# Nanobody substitutions at the surface of a DUF4926 protein

The site on this DUF4926 domain-containing protein from Eubacteriales posed a mixed chemical problem. Aromatic and aliphatic side chains lay among acidic ones on its strands and loops, so a binder had to cover nonpolar surface while leaving carboxylates solvated or paired.

Target sequence: MYYKQVMLYAVRTPCGEDVIEGEFVGVRTKSGNEYYGILYDVGSEELKVVVVTDSDKEVSIKYSDIESLSPESKDF

Starting nanobody (VHH): QVQLQESGGGLVQAGGSLRLSCAASGSDLNLIAEGWYRQAPGKLRELVAAIFRNGTIKYADSVKGRFTISRDNAKNTVYLQMNSLKAEDTAVYYCNAIKKDDYGADVYWGQGTQVTVSS

All structures and outcomes described here were computed from models of the interface, not measured. Residues are numbered sequentially along each chain, without an antibody scheme, and every substitution was in the binder.

## Asn30Val/Ala33Tyr

The first candidate carried Asn30Val/Ala33Tyr in CDR1. The starting design had no reliable pose from which to read the original contacts. When introduced, the pair improved predicted binding and gave the best design so far. Val30 packed against target Val6 and Tyr33 against target Ile38. Added nonpolar contact probably helped, although the two contributions were not separated.

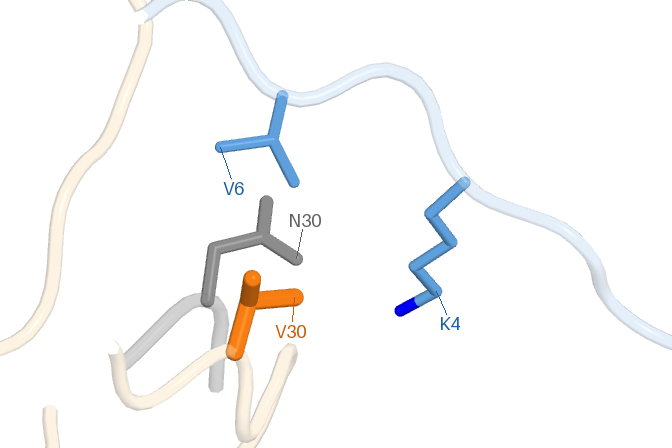
Asn30Val near target Lys4 and Val6, with the old side chain gray, the new one orange and target residues blue. Each close-up shows one of several predicted models, with close polar atoms joined by dashes; the text goes by what most predictions agree on, which may be fewer bonds.

## Tyr59Phe/Val107Asp

Before Tyr59Phe/Val107Asp, the backbone of Tyr59 in CDR2 hydrogen-bonded to target Asp75 and Phe76, and Val107 in CDR3 lay against target Tyr40, Val50 and Glu58. With both installed, the candidate was an inferior predicted binder and was dropped. No dependable pose emerged. Phenylalanine can make the same backbone bonds, so the likelier cause was a carboxylate on a largely nonpolar patch beside a glutamate.

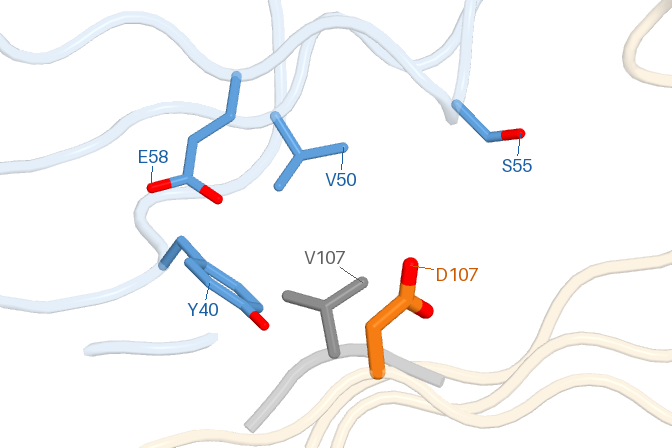
Val107Asp with target Tyr40, Val50, Ser55 and Glu58.

## Asn96Ser

Asn96Ser shortened a CDR3 residue that only grazed target Val50. It was predicted to be about neutral for binding and was not kept. Ser96 made no consistent contact, suggesting that the original one mattered little.

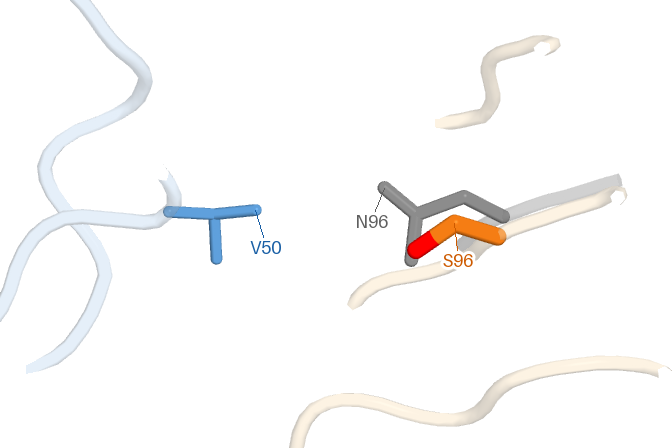
Asn96Ser beside target Val50.

## Tyr33Ala/Ala105Pro

Tyr33Ala/Ala105Pro altered the CDR1 contact with target Ile38 and a CDR3 contact with target Tyr40. Modelled binding got worse, and the pair was discarded. The binder could not be placed reliably. Loss of the aromatic ring, proline's restriction of the loop, or both may have been responsible.

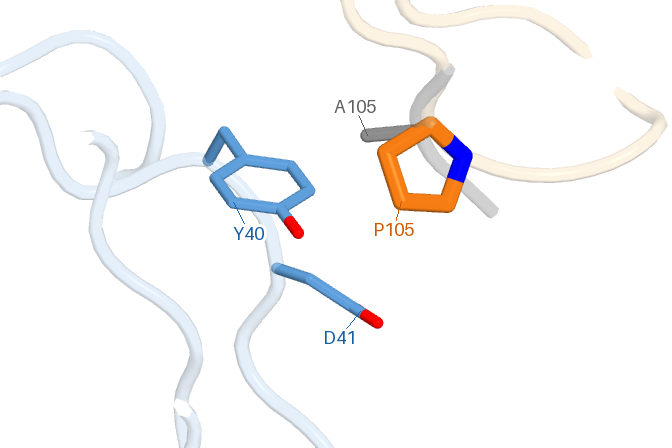
Ala105Pro with target Tyr40 and Asp41.

## Asn96Ile/Lys100Leu

Asn96Ile/Lys100Leu changed two CDR3 residues. Asn96 had brushed target Val50, while Lys100 had contacted target Met7 and Leu8 and formed a salt bridge with target Glu21. After these substitutions, predicted affinity was much lower, and neither was retained. The pose was uncertain. Loss of the charge pair was a plausible cause, though Ile96 may have contributed.

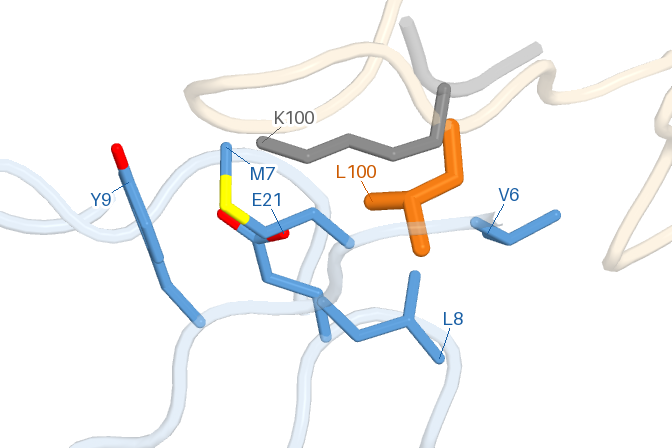
Lys100Leu laid onto the earlier design's pose, with target Val6, Met7, Leu8, Tyr9 and Glu21.

## Lys100Arg/Gly104Ser

Lys100Arg/Gly104Ser replaced the lysine paired with target Glu21 and a CDR3 glycine that lacked a stable contact. The prediction was a gain in affinity, making this the best design so far. Arg100 formed salt bridges with target Glu21 and Asp41 and rested on target Leu8 and Tyr9, while Ser104 lightly touched target Asp41.

The backbone of binder Ala105 also gained a hydrogen bond to target Asp41, and framework Tyr37 bonded to the backbone of target Val51 and packed against target Val52. The broad guanidinium group may have suited the neighbouring carboxylates, but this candidate did not isolate it.

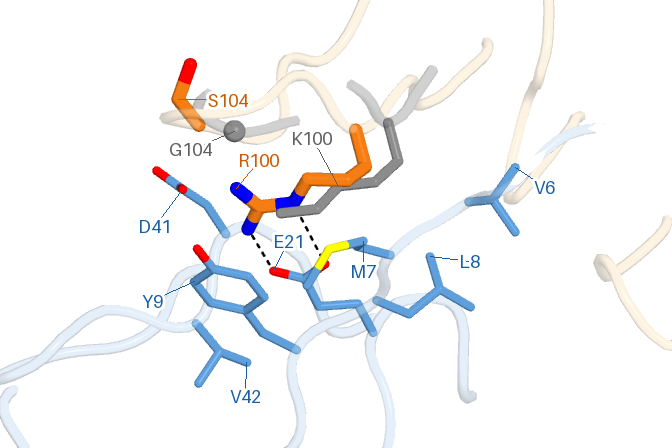
Lys100Arg/Gly104Ser with target Val6 to Tyr9, Glu21, Asp41 and Val42.

## Arg53Ala

Arg53Ala removed a long CDR2 side chain that had leaned on target Leu8. It improved predicted binding and was carried forward. Ala53 packed against target Gly22 and formed a hydrogen bond between the two backbones, suggesting that a small residue allowed closer approach to this strand. Binder Ala60 replaced binder Ala50 against target Phe76, while Arg100 lost its contact with target Leu8 and its bridge to target Asp41.

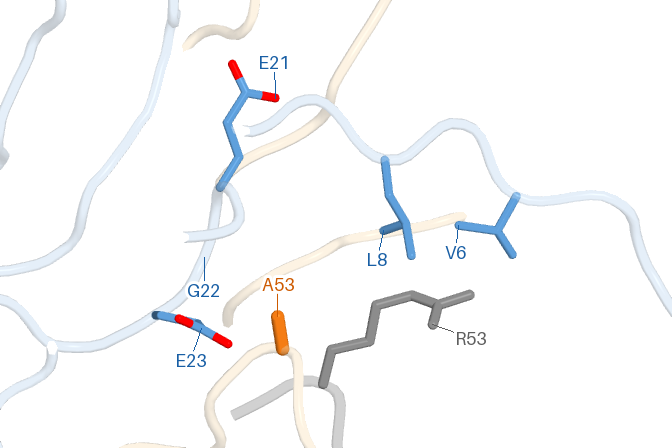
Arg53Ala near target Val6, Leu8, Glu21, Gly22 and Glu23.

## Tyr33Ala/Ala105Pro in the Ala53 background

Tyr33Ala/Ala105Pro was applied to the updated design. Tyr33 still touched target Ile38, and Ala105 now contacted target Tyr40 and Asp41, bonding to the latter through its backbone. With the pair installed, the candidate was a far inferior predicted binder and was rejected. It had no settled pose. Proline lacks an amide hydrogen and probably could not keep that bond, although removal of the tyrosine confounded the result.

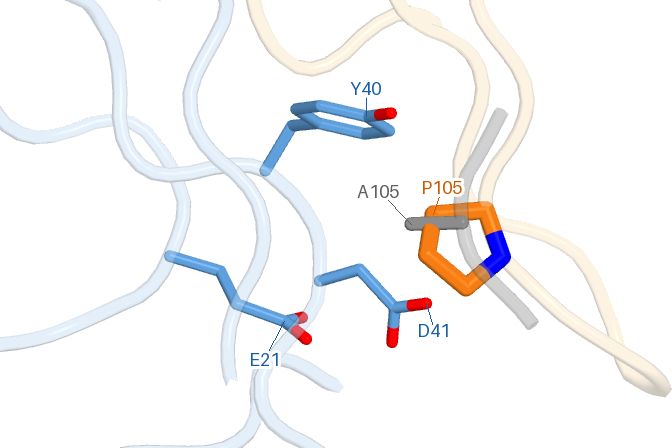
Ala105Pro with target Glu21, Tyr40 and Asp41.

## Asp28Ser/Tyr33Asn

In CDR1, Asp28Ser/Tyr33Asn replaced the salt-bridge partner of target Lys4 and the ring on target Ile38. The pair was predicted to be strongly detrimental and was set aside. Ser28 hydrogen-bonded to target Lys4, while Asn33 still touched target Ile38 and bonded to the backbone of target Gly22. These polar bonds apparently did not make up for the lost charge, the lost ring, or both.

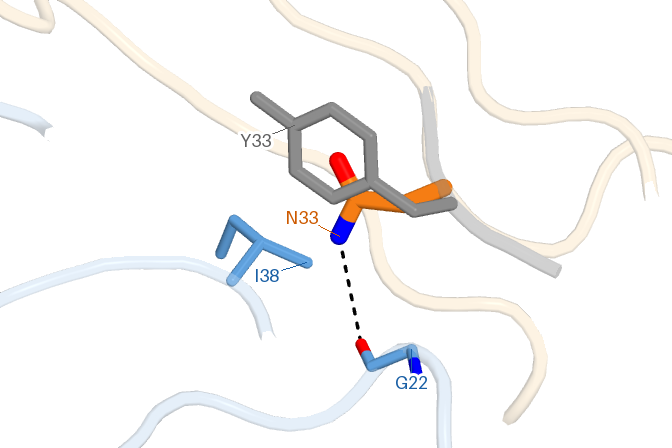
Tyr33Asn with target Gly22 and Ile38.

## Arg100Ile

Arg100Ile replaced the side chain that lay on target Met7 and Tyr9 and paired with target Glu21. Computed binding got much worse, so arginine stayed. No trustworthy pose was found. This single substitution suggested that a branched hydrocarbon could not stand in for a long cation at this acidic spot.

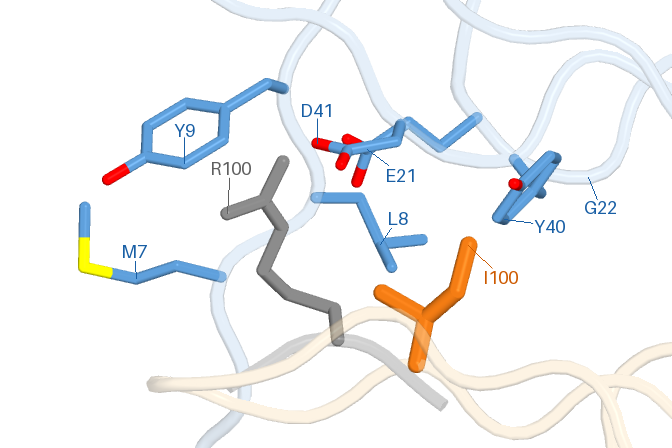
Arg100Ile among target Met7 to Tyr9, Glu21, Gly22, Tyr40 and Asp41.

## Tyr59Lys

Tyr59Lys changed a residue that by now made only marginal contact with target Asp75 and Phe76. After the substitution, expected affinity was much lower, and tyrosine was retained. Lys59 made the same faint contacts, which did not explain the loss. The effect may have been indirect, since binder Ala53 lost its backbone bond to target Gly22 and binder Phe52 left target Phe76.

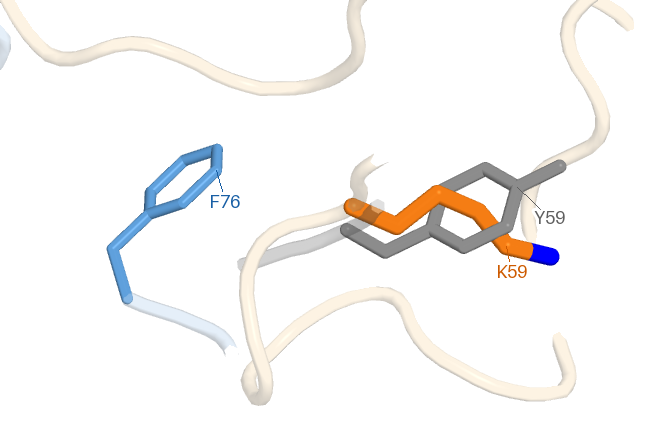
Tyr59Lys beside target Phe76.

## Lys58Val/Asp106Tyr

Before Lys58Val/Asp106Tyr, Lys58 in CDR2 lay against target Phe24 and Phe76 and hydrogen-bonded to the backbone of target Ser73. Asp106 in CDR3 skimmed target Tyr40. The prediction was a large loss in affinity, and the candidate was dropped. Its pose was unresolved. Valine lacks lysine's reach and amino group, which may have mattered, but the bulky Tyr106 could also have interfered.

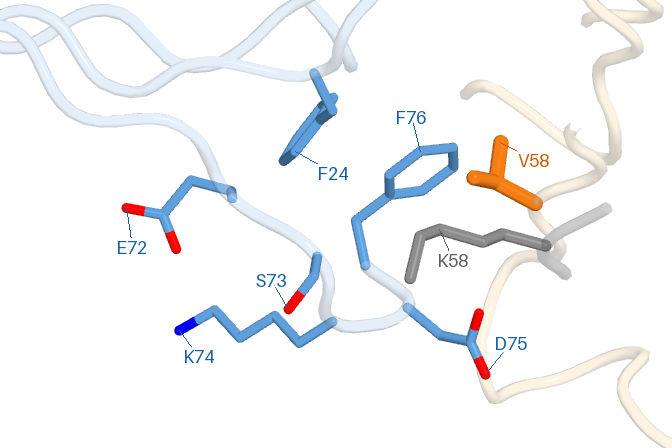
Lys58Val with target Phe24 and Glu72 to Phe76.

## Arg100Lys/Ala105Pro

Arg100Lys/Ala105Pro altered the arginine engaging target Met7, Tyr9 and Glu21 and the alanine engaging target Tyr40 and Asp41. The pair severely impaired predicted binding and was not kept. As with the other Pro105 candidates, no reliable pose resulted. This pattern implicated proline, although it was never tested alone.

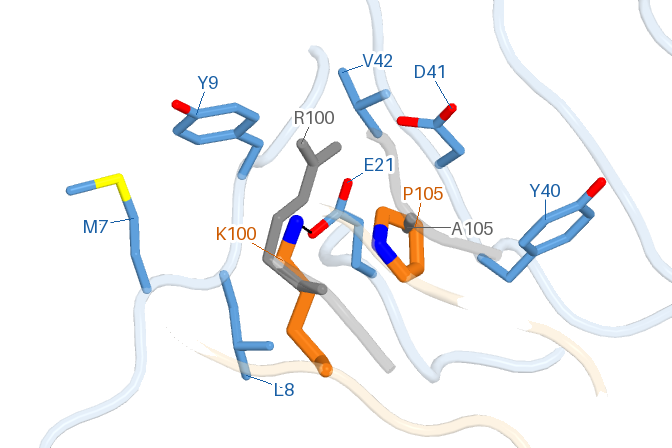
Arg100Lys/Ala105Pro with target Met7 to Tyr9, Glu21 and Tyr40 to Val42.

## Tyr33Trp/Ala53Asn

Tyr33Trp/Ala53Asn enlarged the residues facing target Ile38 and Gly22, respectively. With both in place, the candidate was modelled as a far inferior binder and was discarded. Trp33 still touched target Ile38, but Asn53 held no stable contact, and the backbone bond to target Gly22 disappeared. Binder Phe52 also lost target Ile38 and Phe76. Crowding by either new side chain may have displaced CDR2.

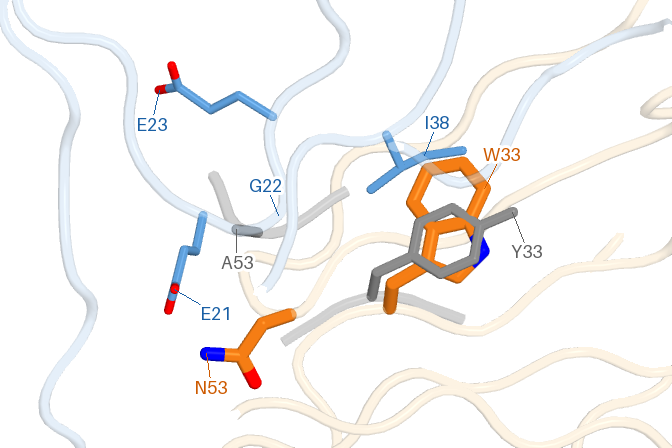
Tyr33Trp/Ala53Asn with target Glu21, Gly22, Glu23 and Ile38.

## Phe52Leu/Val107Ile

Phe52Leu/Val107Ile reshaped two hydrophobic residues. Phe52 in CDR2 had contacted target Phe24, Ile38 and Phe76, and Val107 had contacted target Tyr40, Val50 and Glu58. The pair was predicted to be beneficial and gave the best design so far.

Leu52 kept only target Phe24, and Ile107 kept target Tyr40 and Val50. Elsewhere, binder Ile32 gained target Leu8, Tyr37 gained target Ser55, and Leu44 shifted from target Ser55 to Thr53. Because the substituted residues touched fewer partners, the benefit may have come from better overall seating, with neither substitution individually established as its cause.

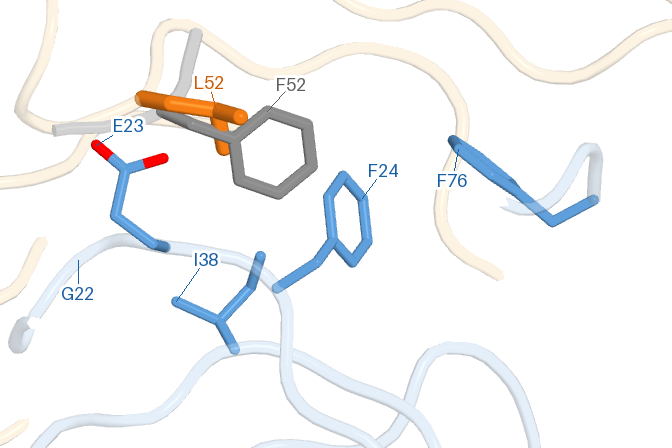
Phe52Leu with target Gly22, Glu23, Phe24, Ile38 and Phe76.

## Arg100Lys

Arg100Lys was made alone, in a design where arginine lay on target Met7 and Tyr9 and again bridged both target Glu21 and Asp41. Predicted binding got worse, and arginine was retained. Lys100 paired only with target Glu21. Binder Asp102 lost its backbone bond to target Tyr9, although binder Asp28 regained a bridge to target Lys4. In this background, arginine's shape seemed to add something beyond charge.

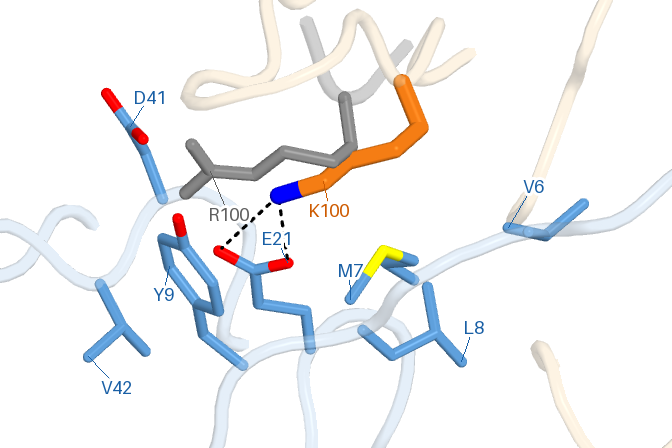
Arg100Lys with target Val6 to Tyr9, Glu21, Asp41 and Val42.

## Ile98Arg/Ser104Gly

In CDR3, Ile98Arg/Ser104Gly replaced an isoleucine resting on target Tyr40 and a serine just touching target Asp41. Afterwards, computed affinity was much lower, and the pair was rejected. The models gave no dependable pose. A large charged residue at a nonpolar contact was a likely cause, though glycine could also have loosened the loop.

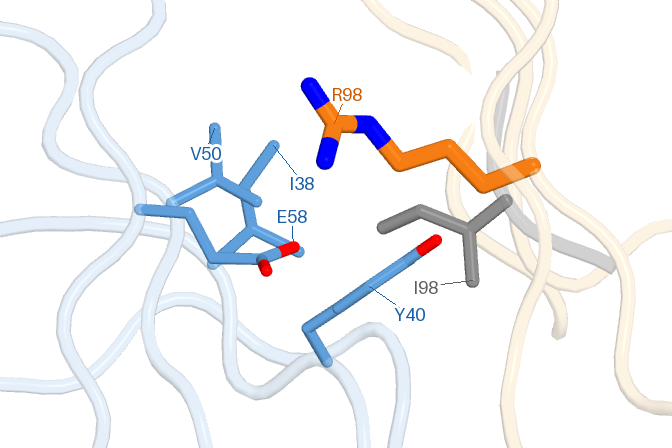
Ile98Arg with target Ile38, Tyr40, Val50 and Glu58.

## Tyr33Ala/Arg100Lys

Tyr33Ala/Arg100Lys changed the ring on target Ile38 and the arginine bridging target Glu21 and Asp41. The prediction was a large loss in affinity, and neither substitution was kept. Ala33 still touched target Ile38, while Lys100 contacted target Leu8 and paired with target Glu21 alone. Binder Tyr37 and Ala53 lost their hydrogen bonds to the target backbone. The loss exceeded that for Arg100Lys alone, suggesting that tyrosine helped seat the wider interface.

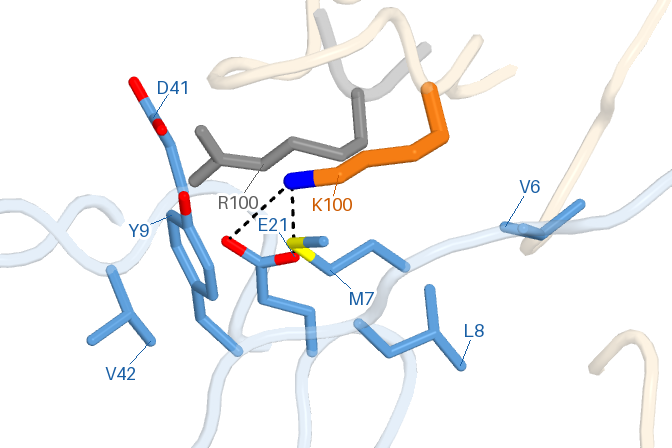
Arg100Lys near target Val6 to Tyr9, Glu21, Asp41 and Val42.

## Asn54Ser/Arg100Lys

Asn54Ser/Arg100Lys replaced the same bridging arginine and a CDR2 asparagine that packed against and hydrogen-bonded to target Glu23. The pair had little effect on predicted binding and was not adopted. Ser54 kept the hydrogen bonds, binder Leu52 gained contact with target Glu23, and Lys100 touched target Val6 and paired with target Glu21. Serine may have offset the cost of lysine, but the contacts did not clearly show how.

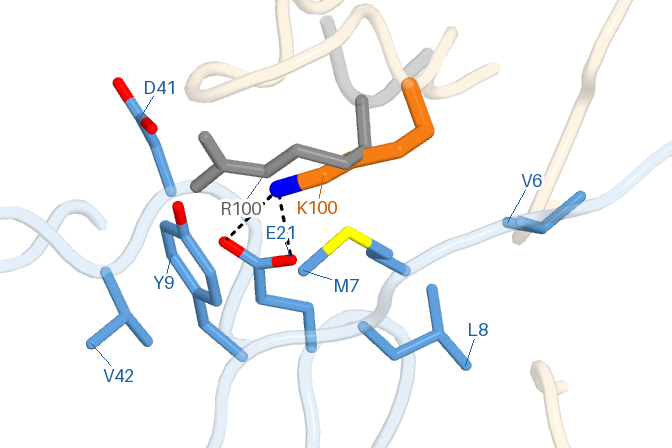
Arg100Lys alongside target Val6 to Tyr9, Glu21, Asp41 and Val42.

## The resulting design and the target's preferences

The best design overall carried Asn30Val/Ala33Tyr/Phe52Leu/Arg53Ala/Lys100Arg/Gly104Ser/Val107Ile. It was predicted to bind far better than the start, with a confidently modelled interface.

Final sequence: QVQLQESGGGLVQAGGSLRLSCAASGSDLVLIYEGWYRQAPGKLRELVAAILANGTIKYADSVKGRFTISRDNAKNTVYLQMNSLKAEDTAVYYCNAIKRDDYSADIYWGQGTQVTVSS

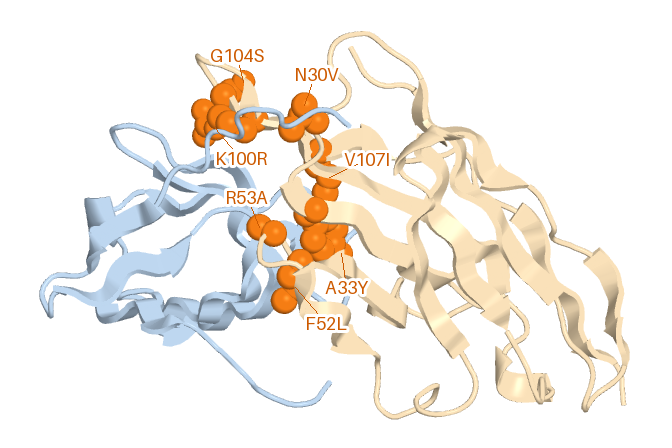
The final complex, with the target pale blue, the binder pale orange and side chains that differ from the start as orange spheres.

The predictions favored a long cation at binder position 100, preferably arginine, which could reach both target Glu21 and Asp41. They also favored designs with aliphatic residues at binder positions 98 and 107 over target Tyr40, Val30 on target Val6, Leu52 on target Phe24, and Tyr33 on target Ile38. Much of this evidence came from paired substitutions.

In CDR2, the preferred arrangement had a small residue at 53 against target Gly22, a hydrogen-bonding residue at 54, Lys58 across target Phe24 and Phe76, and tyrosine at 59. The unvaried framework also carried the modelled interface, with binder Tyr37, Leu44, Arg45, Leu47 and Trp109 along target Val50 to Ser55, and binder Ala60, Asp61 and Lys64 at target Asp75 and Phe76.

The predictions disfavored binders with an aliphatic residue at 100, charge at 98 or 107, proline at 105, lysine at 59, a bulky residue at 53, or a small residue in place of Tyr33.